# Case Study: A Minibinder Against ESX-1 Secretion-Associated Protein

The target is the ESX-1 secretion-associated protein from Mycobacteroides, possibly a single domain of it.

Target sequence: MTDLLLQVDPEALLSFAQQLEGRADDLEAGLAAQRMKVESVVARAGSMYTKDGRVSPVFKPMGSAVDKALDKAEENVSALTKTLRNDAELLREFVAAHEEAERRAVDGWEAGELQVKPRGAVA

Starting minibinder, the first baseline: SNLMKELMSVLLFVLLQSDSEEELKDQAGKFKRYVEAYKEDWGDESGKKSAELFEELLEKIMGSDFAEAKEEMIEALREIERELEQ

Every structure and every binding outcome below was computed; no laboratory measurement of affinity supports any of them.

## 1. F13→L + F31→Y

In the baseline, F13 on the binder's helix 1 packed against the target's A69, L70 and A73. F31, on helix 2, lay against the target's M62 and A65. This mutant changed both. For F13→L + F31→Y, the model expected binding to fall sharply, and the baseline stood. L13 kept no lasting contact with the target, and Y31 only grazed A65. Binder Y38 also lost its packing on S56. The likely reason is lost aromatic surface at 13 and an added polar group at 31, though the pair cannot be separated.

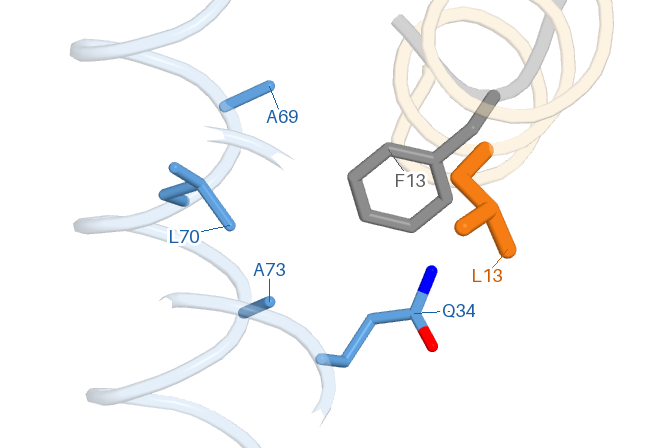
Close-up of the binder's F13→L edit, with the old side chain gray, the new one orange, and the target's Q34, A69, L70 and A73 blue. Dashes in these pictures mark polar contacts in a single prediction; the text follows the consensus of the predictions, so the two can differ.

## 2. G47→E

G47 sits on the binder's helix 3 and made no lasting contact with the target. The edit gave this bare position a long, negatively charged side chain. It would seem from the prediction that G47→E left affinity for the target about where it was, so the baseline was kept. E47 found no partner on the target either, which probably explains the small effect. Elsewhere, binder Y38 no longer packed on the target's S56.

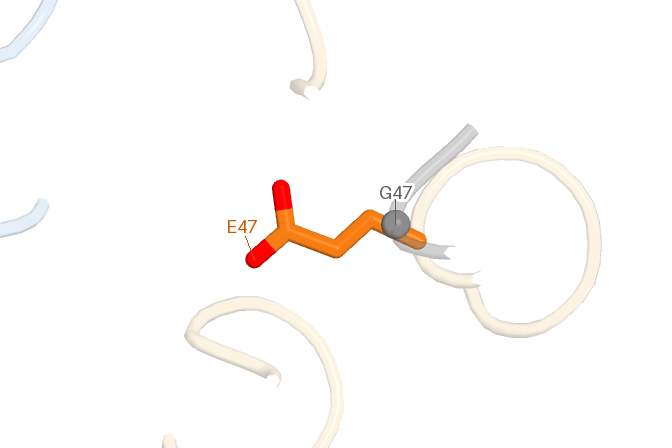
Close-up of the binder's G47→E edit, where no target residue lies close enough to be drawn.

## 3. L11→D

L11, on helix 1, packed against the target's M62. The edit replaced this greasy side chain with a shorter, charged one. L11→D likely left complex formation more or less unaffected, according to the prediction, and the baseline did not change. D11 merely brushed M62, and neighboring V10 lost its contact with the target's V66. A charge is a poor match for methionine, so the modelled tolerance suggests that L11 contributed little on its own.

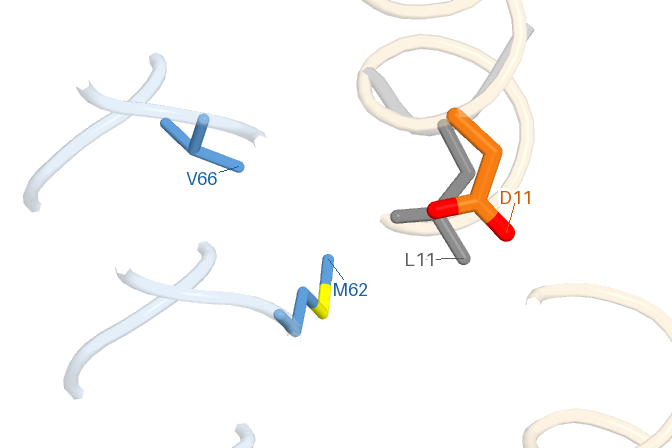
Close-up of the binder's L11→D edit beside the target's M62 and V66.

## 4. D41→Q

D41, near the end of helix 2, packed against the target's Y49. Glutamine is slightly longer and carries no charge. Per the model, D41→Q probably did not alter affinity for the target to any clear degree, and the baseline remained in place. Q41 still packed on Y49, while binder Y38 gave up its packing on S56. The kept contact probably accounts for the result: the negative charge was not needed to lie against this tyrosine.

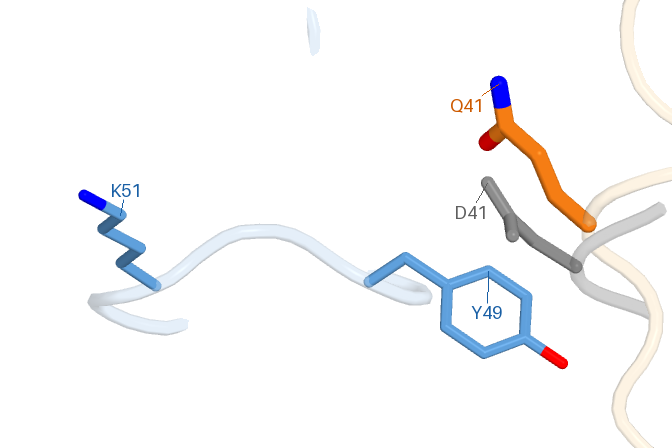
Close-up of the binder's D41→Q edit beside the target's Y49 and K51.

## 5. Y38→R

Y38, on helix 2, packed on the target's Y49 and S56 and also hydrogen-bonded to S56. The edit exchanged its aromatic ring for a long, positively charged chain. For Y38→R, the model expected binding to hold at roughly the same level, and the baseline was retained. R38 dropped both of the old partners and hydrogen-bonded instead to the backbone of the target's A45. One polar contact may have made up for what was lost.

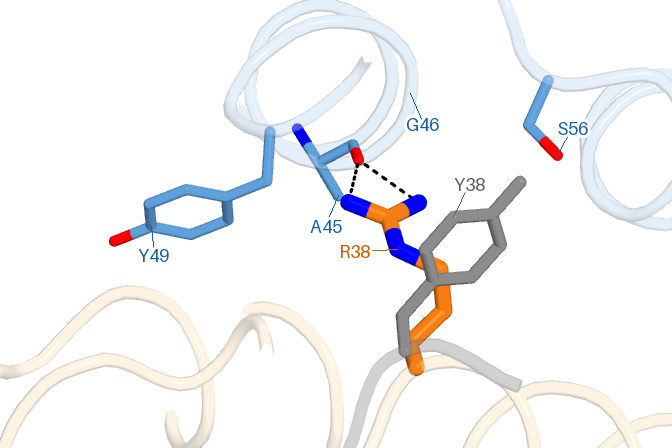
Close-up of the binder's Y38→R edit beside the target's A45, G46, Y49 and S56.

## 6. G43→Y

G43 lies in the loop after helix 2, where it only skimmed the target's Y49. Tyrosine put a large aromatic side chain there. It would seem from the prediction that G43→Y left affinity for the target near its earlier level, and the baseline carried on unchanged. Y43 did pack on Y49, but the adjacent W42 lost its contact with the target's M48. The gain and the loss may have roughly cancelled.

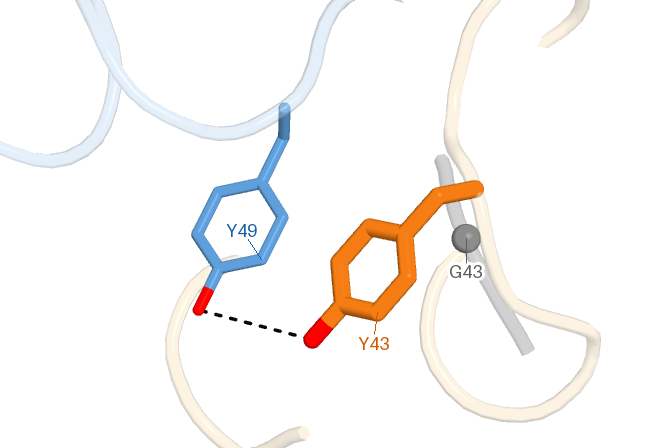
Close-up of the binder's G43→Y edit beside the target's Y49, with the old binder laid onto the new pose.

## 7. V14→A

V14, on helix 1, packed against the target's A65, V66 and A69. Alanine is also nonpolar but smaller. V14→A likely left complex formation much as it had been, by the model's estimate, and V14 stayed in the baseline. A14 kept only a faint touch on A69. The small effect suggests that neighboring side chains carried most of the binding here, although the contacts alone do not prove it.

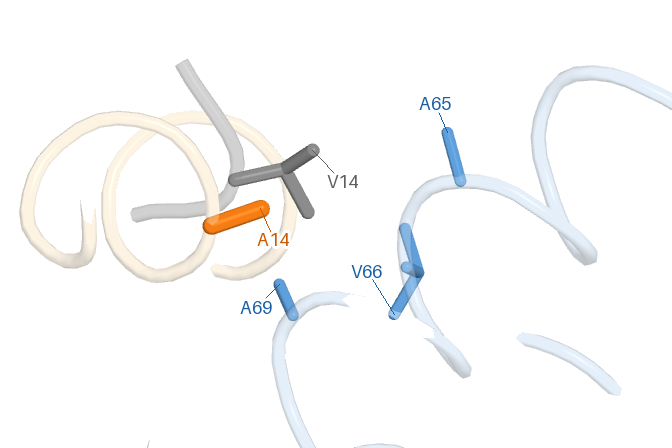
Close-up of the binder's V14→A edit beside the target's A65, V66 and A69.

## 8. L3→P

L3, near the start of helix 1, packed on the target's R44 and M48. Proline replaced its flexible side chain with a compact, rigid ring. Per the model, L3→P probably lowered affinity for the target, and the edit was dropped. P3 still packed on M48 but no longer reached R44. The smaller side chain probably covered less of the target.

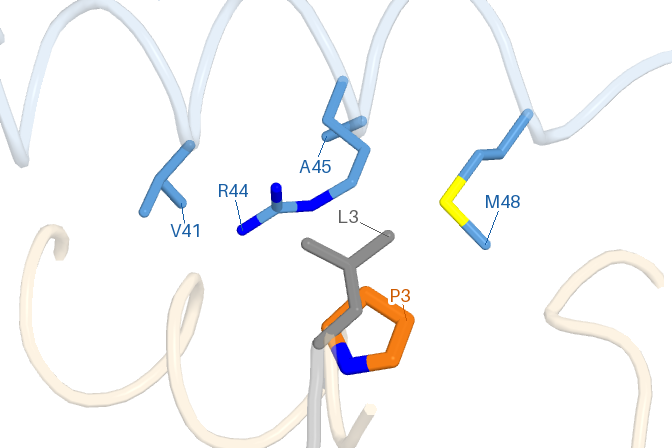
Close-up of the binder's L3→P edit beside the target's V41, R44, A45 and M48.

## 9. V10→L

V10, midway along helix 1, packed on three target valines and near-neighbors in the fold: V38, V41 and V66. Leucine is just as nonpolar but one carbon larger. For V10→L, the model expected binding to fall steeply, and V10 was retained. L10 kept V38 and V66 but lost V41, while binder L3 lost its contact with the target's M48. Since greasiness barely changed, the likelier problem is size: the bulkier side chain may have fitted this spot poorly.

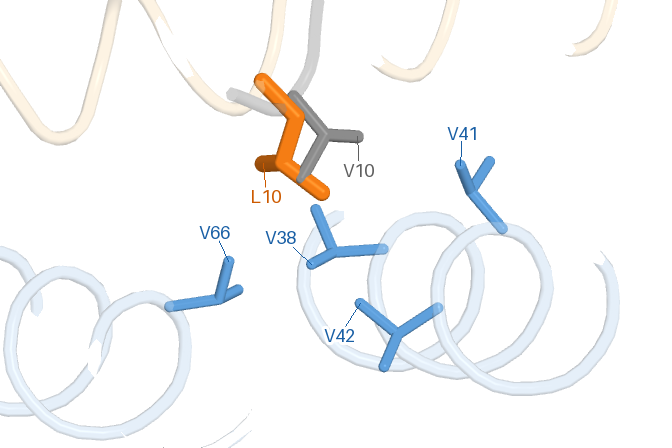
Close-up of the binder's V10→L edit beside the target's V38, V41, V42 and V66.

## 10. F13→W + Y38→V

F13 again packed on the target's A69, L70 and A73, and Y38 on Y49 and S56, with its hydrogen bond to S56. This mutant enlarged the first side chain and trimmed the second to a small nonpolar one. It would seem from the prediction that F13→W + Y38→V left affinity for the target higher, and both edits entered the baseline. W13 kept all of F13's partners and added Q34 and V38. V38 of the binder packed on Y49 and hydrogen-bonded to it through its own backbone. Binder E23 and E81 gained salt bridges with the target's K72 and K37, while L3 lost M48. Tryptophan's broader aromatic surface probably helped, but the edits were not tested apart.

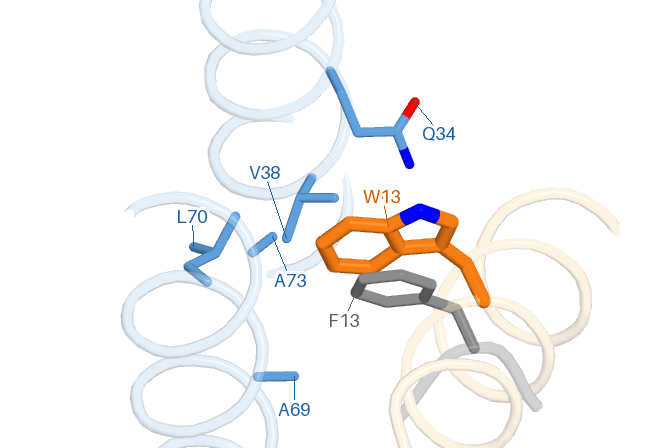
Close-up of the binder's F13→W edit beside the target's Q34, V38, A69, L70 and A73.

## 11. Q27→N

Q27, on helix 2, had only a glancing contact with the target's A65. Asparagine has the same kind of polar end on a shorter chain. Q27→N likely favored complex formation, the model suggested, and N27 joined the baseline. Its own contact with A65 stayed just as slight. The changes came elsewhere on helix 2: K30 packed on the target's P61, Y34 hydrogen-bonded to the backbone of A45, and the binder's V38 reached V55. Those gains may account for the improvement, but the contacts do not show how N27 brought them about.

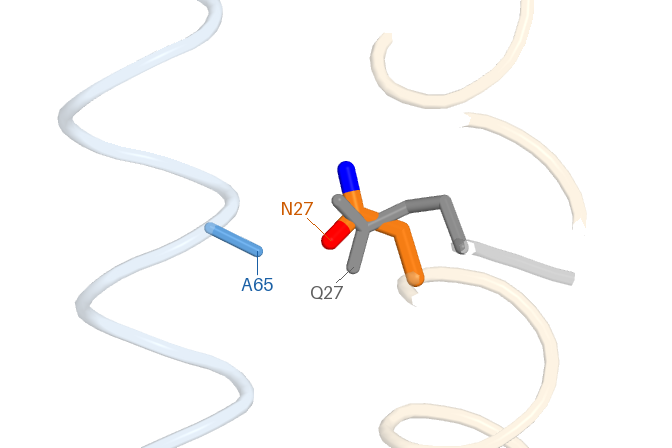
Close-up of the binder's Q27→N edit beside the target's A65.

## 12. S18→A

S18, in the loop after helix 1, just touched the target's K72. Alanine removed its hydroxyl group. Per the model, S18→A probably did not alter affinity for the target appreciably, and the baseline kept S18. A18 touched K72 just as lightly, so little was at stake locally. Binder V38 lost V55 and W42 lost Y49, yet the prediction barely moved.

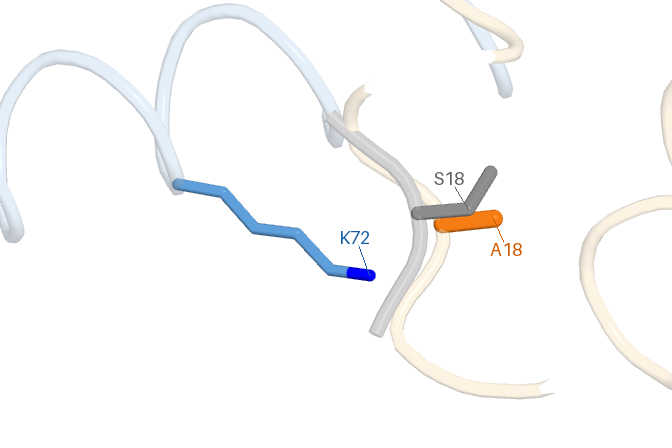
Close-up of the binder's S18→A edit beside the target's K72.

## 13. V10→L + W42→L

In the current baseline, V10 packed on the target's V38 and V41, and W42, in the loop after helix 2, packed on Y49. Both became leucine. For V10→L + W42→L, the model expected binding to fall, and neither edit was adopted. L10 held V38 and V41 and added V66, while L42 stayed on Y49. However, binder W13 lost the target's V38, and binder V38 lost V55. Leucine's extra bulk at 10 may have disturbed its surroundings, but the share due to W42→L is unknown.

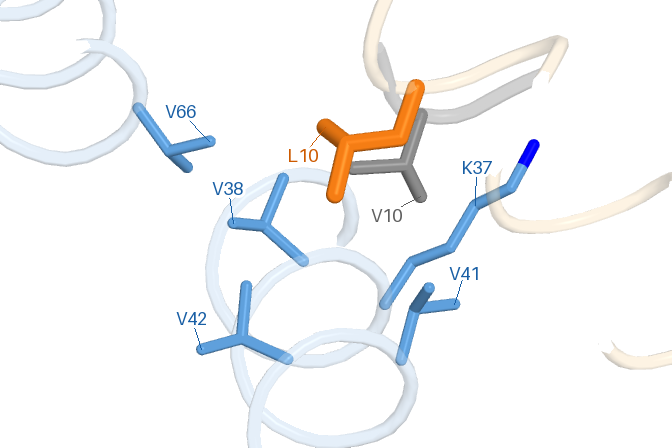
Close-up of the binder's V10→L edit beside the target's K37, V38, V41, V42 and V66.

## 14. L24→I

L24, on helix 2, made no lasting contact with the target. Isoleucine has the same size and greasiness in a different shape. It would seem from the prediction that L24→I left affinity for the target essentially where it was, and L24 remained. I24 made no lasting contact either, which fits a position away from the interface.

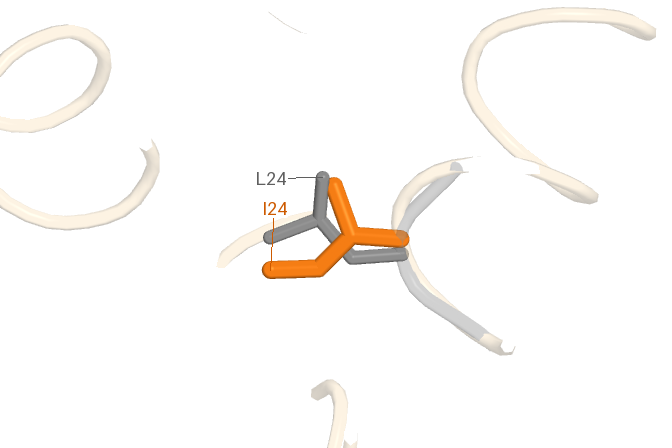
Close-up of the binder's L24→I edit, where no target residue lies close enough to be drawn.

## 15. V10→L + A37→H

V10 still packed on the target's V38 and V41. A37, on helix 2, lightly touched R54 and V58. This mutant paired the larger leucine with a bulkier, more polar histidine. V10→L + A37→H likely disfavored complex formation, in the model's view, and the baseline was left alone. L10 added V66 and H37 packed on V58, but W13 again lost the target's V38 and binder V38 lost V55. New contacts at both edited sites did not rescue the mutant; leucine's size at 10 is again a plausible cause, with H37's part unresolved.

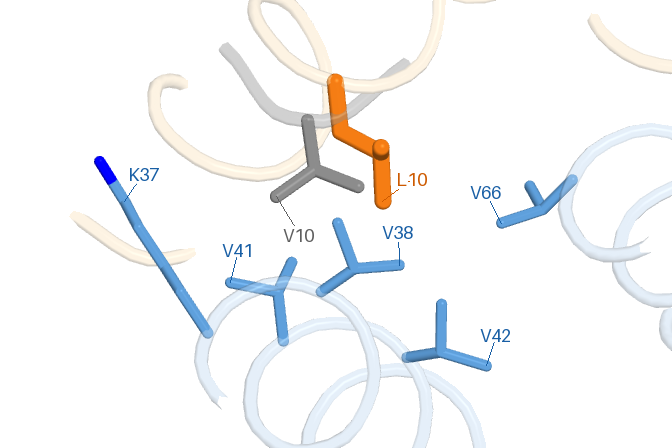
Close-up of the binder's V10→L edit beside the target's K37, V38, V41, V42 and V66.

## 16. D41→Q + G47→E

By now D41 formed salt bridges with the target's K51 and R54, while G47 still had no lasting contact. The mutant removed a negative charge at 41 and added one at 47. Per the model, D41→Q + G47→E probably did not alter affinity for the target noticeably, and the baseline was unchanged. Q41 packed on Y49 in place of the salt bridges, and E47 met nothing. Binder A37 gained V58 as V38 lost V55. Packing on Y49 may have offset the lost charge pairing.

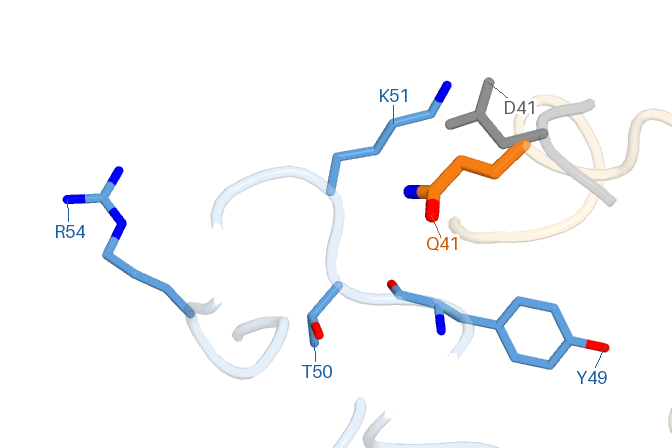
Close-up of the binder's D41→Q edit beside the target's Y49, T50, K51 and R54.

## 17. W42→M

W42 packed on the target's Y49 from the loop. Methionine is nonpolar and flexible but lacks the aromatic rings. For W42→M, the model expected binding to hold near the baseline, which kept its tryptophan. M42 stayed on Y49, and binder L3 and M4 now packed there too. Nonpolar contact with this tyrosine evidently did not require an aromatic partner in the model.

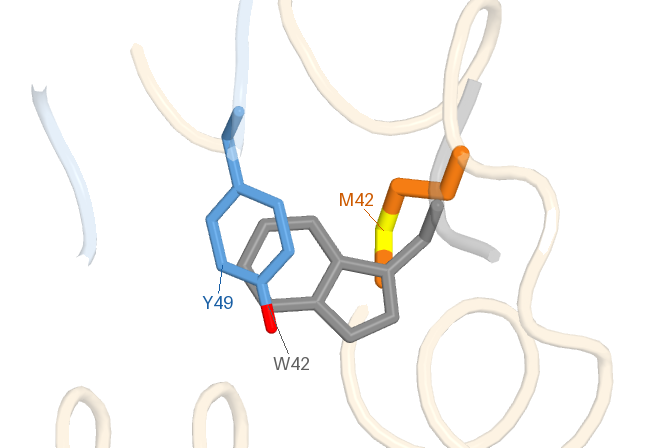
Close-up of the binder's W42→M edit beside the target's Y49.

## 18. K30→V

K30, on helix 2, packed on the target's P61. Valine traded its long, charged chain for a short nonpolar one. It would seem from the prediction that K30→V left affinity for the target much the same, and K30 was kept. V30 packed on P61 and M62, but Y34 lost its hydrogen bond to the backbone of A45 and binder V38 lost V55. Better nonpolar contact may have been balanced by those losses.

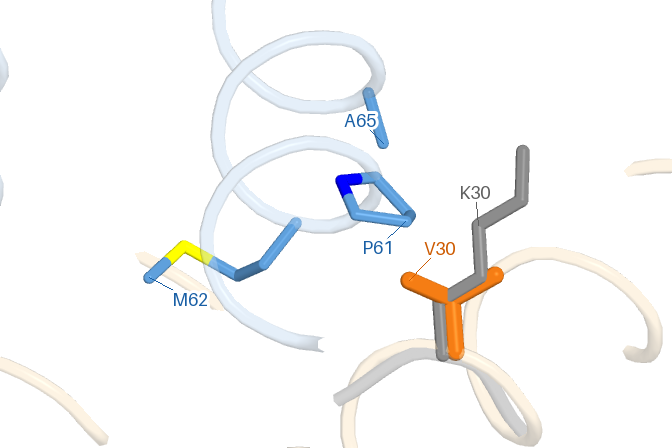
Close-up of the binder's K30→V edit beside the target's P61, M62 and A65.

## The best design

The overall best was the mutant from trial 11, which carries F13→W, Y38→V and Q27→N. It was predicted to bind far better than the starting design.

Best design: SNLMKELMSVLLWVLLQSDSEEELKDNAGKFKRYVEAVKEDWGDESGKKSAELFEELLEKIMGSDFAEAKEEMIEALREIERELEQ

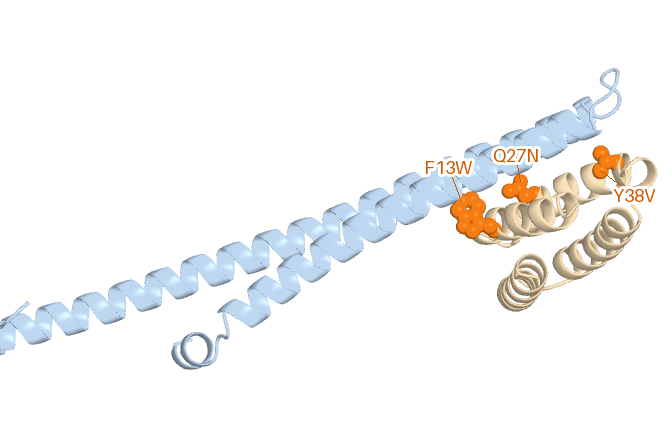
The whole final complex, with the target pale blue, the binder pale orange, and the side chains that differ from the start shown as orange spheres.

## What this target wants from a binder

The predictions favor a largely nonpolar helix 1 laid against the target's helices. Position 13 wants a large aromatic side chain: tryptophan reached Q34, V38, L70 and A73 in the final model, and leucine did poorly, though each was tried alongside another edit. Position 10 wants valine. Leucine there lowered predicted binding alone and in both pairs, even when it gained contacts. Position 3 favors leucine over proline, to cover R44 and M48.

On helix 2, nonpolar F31 covers M62 and A65; tyrosine there is suspect, but was tested only with F13→L. Valine at 38 belongs to a favorable pair, while arginine was tolerated. Asparagine at 27 helped for reasons the contacts leave open.

Around Y49, position 42 accepts tryptophan or methionine, and position 41 accepts aspartate or glutamine. The target's basic residues offer partners for acidic side chains: E6 meets R44, while D19 and E23 meet K72. These pairings look sensible but were never tested by edits.

Positions 11, 14, 18, 24, 30, 43 and 47 tolerated the single changes tried, so they are weaker places to seek gains. Above all, the predictions advise against extra bulk at 10, proline at 3, and giving up the aromatic ring at 13. They also warn that a new contact does not by itself mean stronger predicted binding.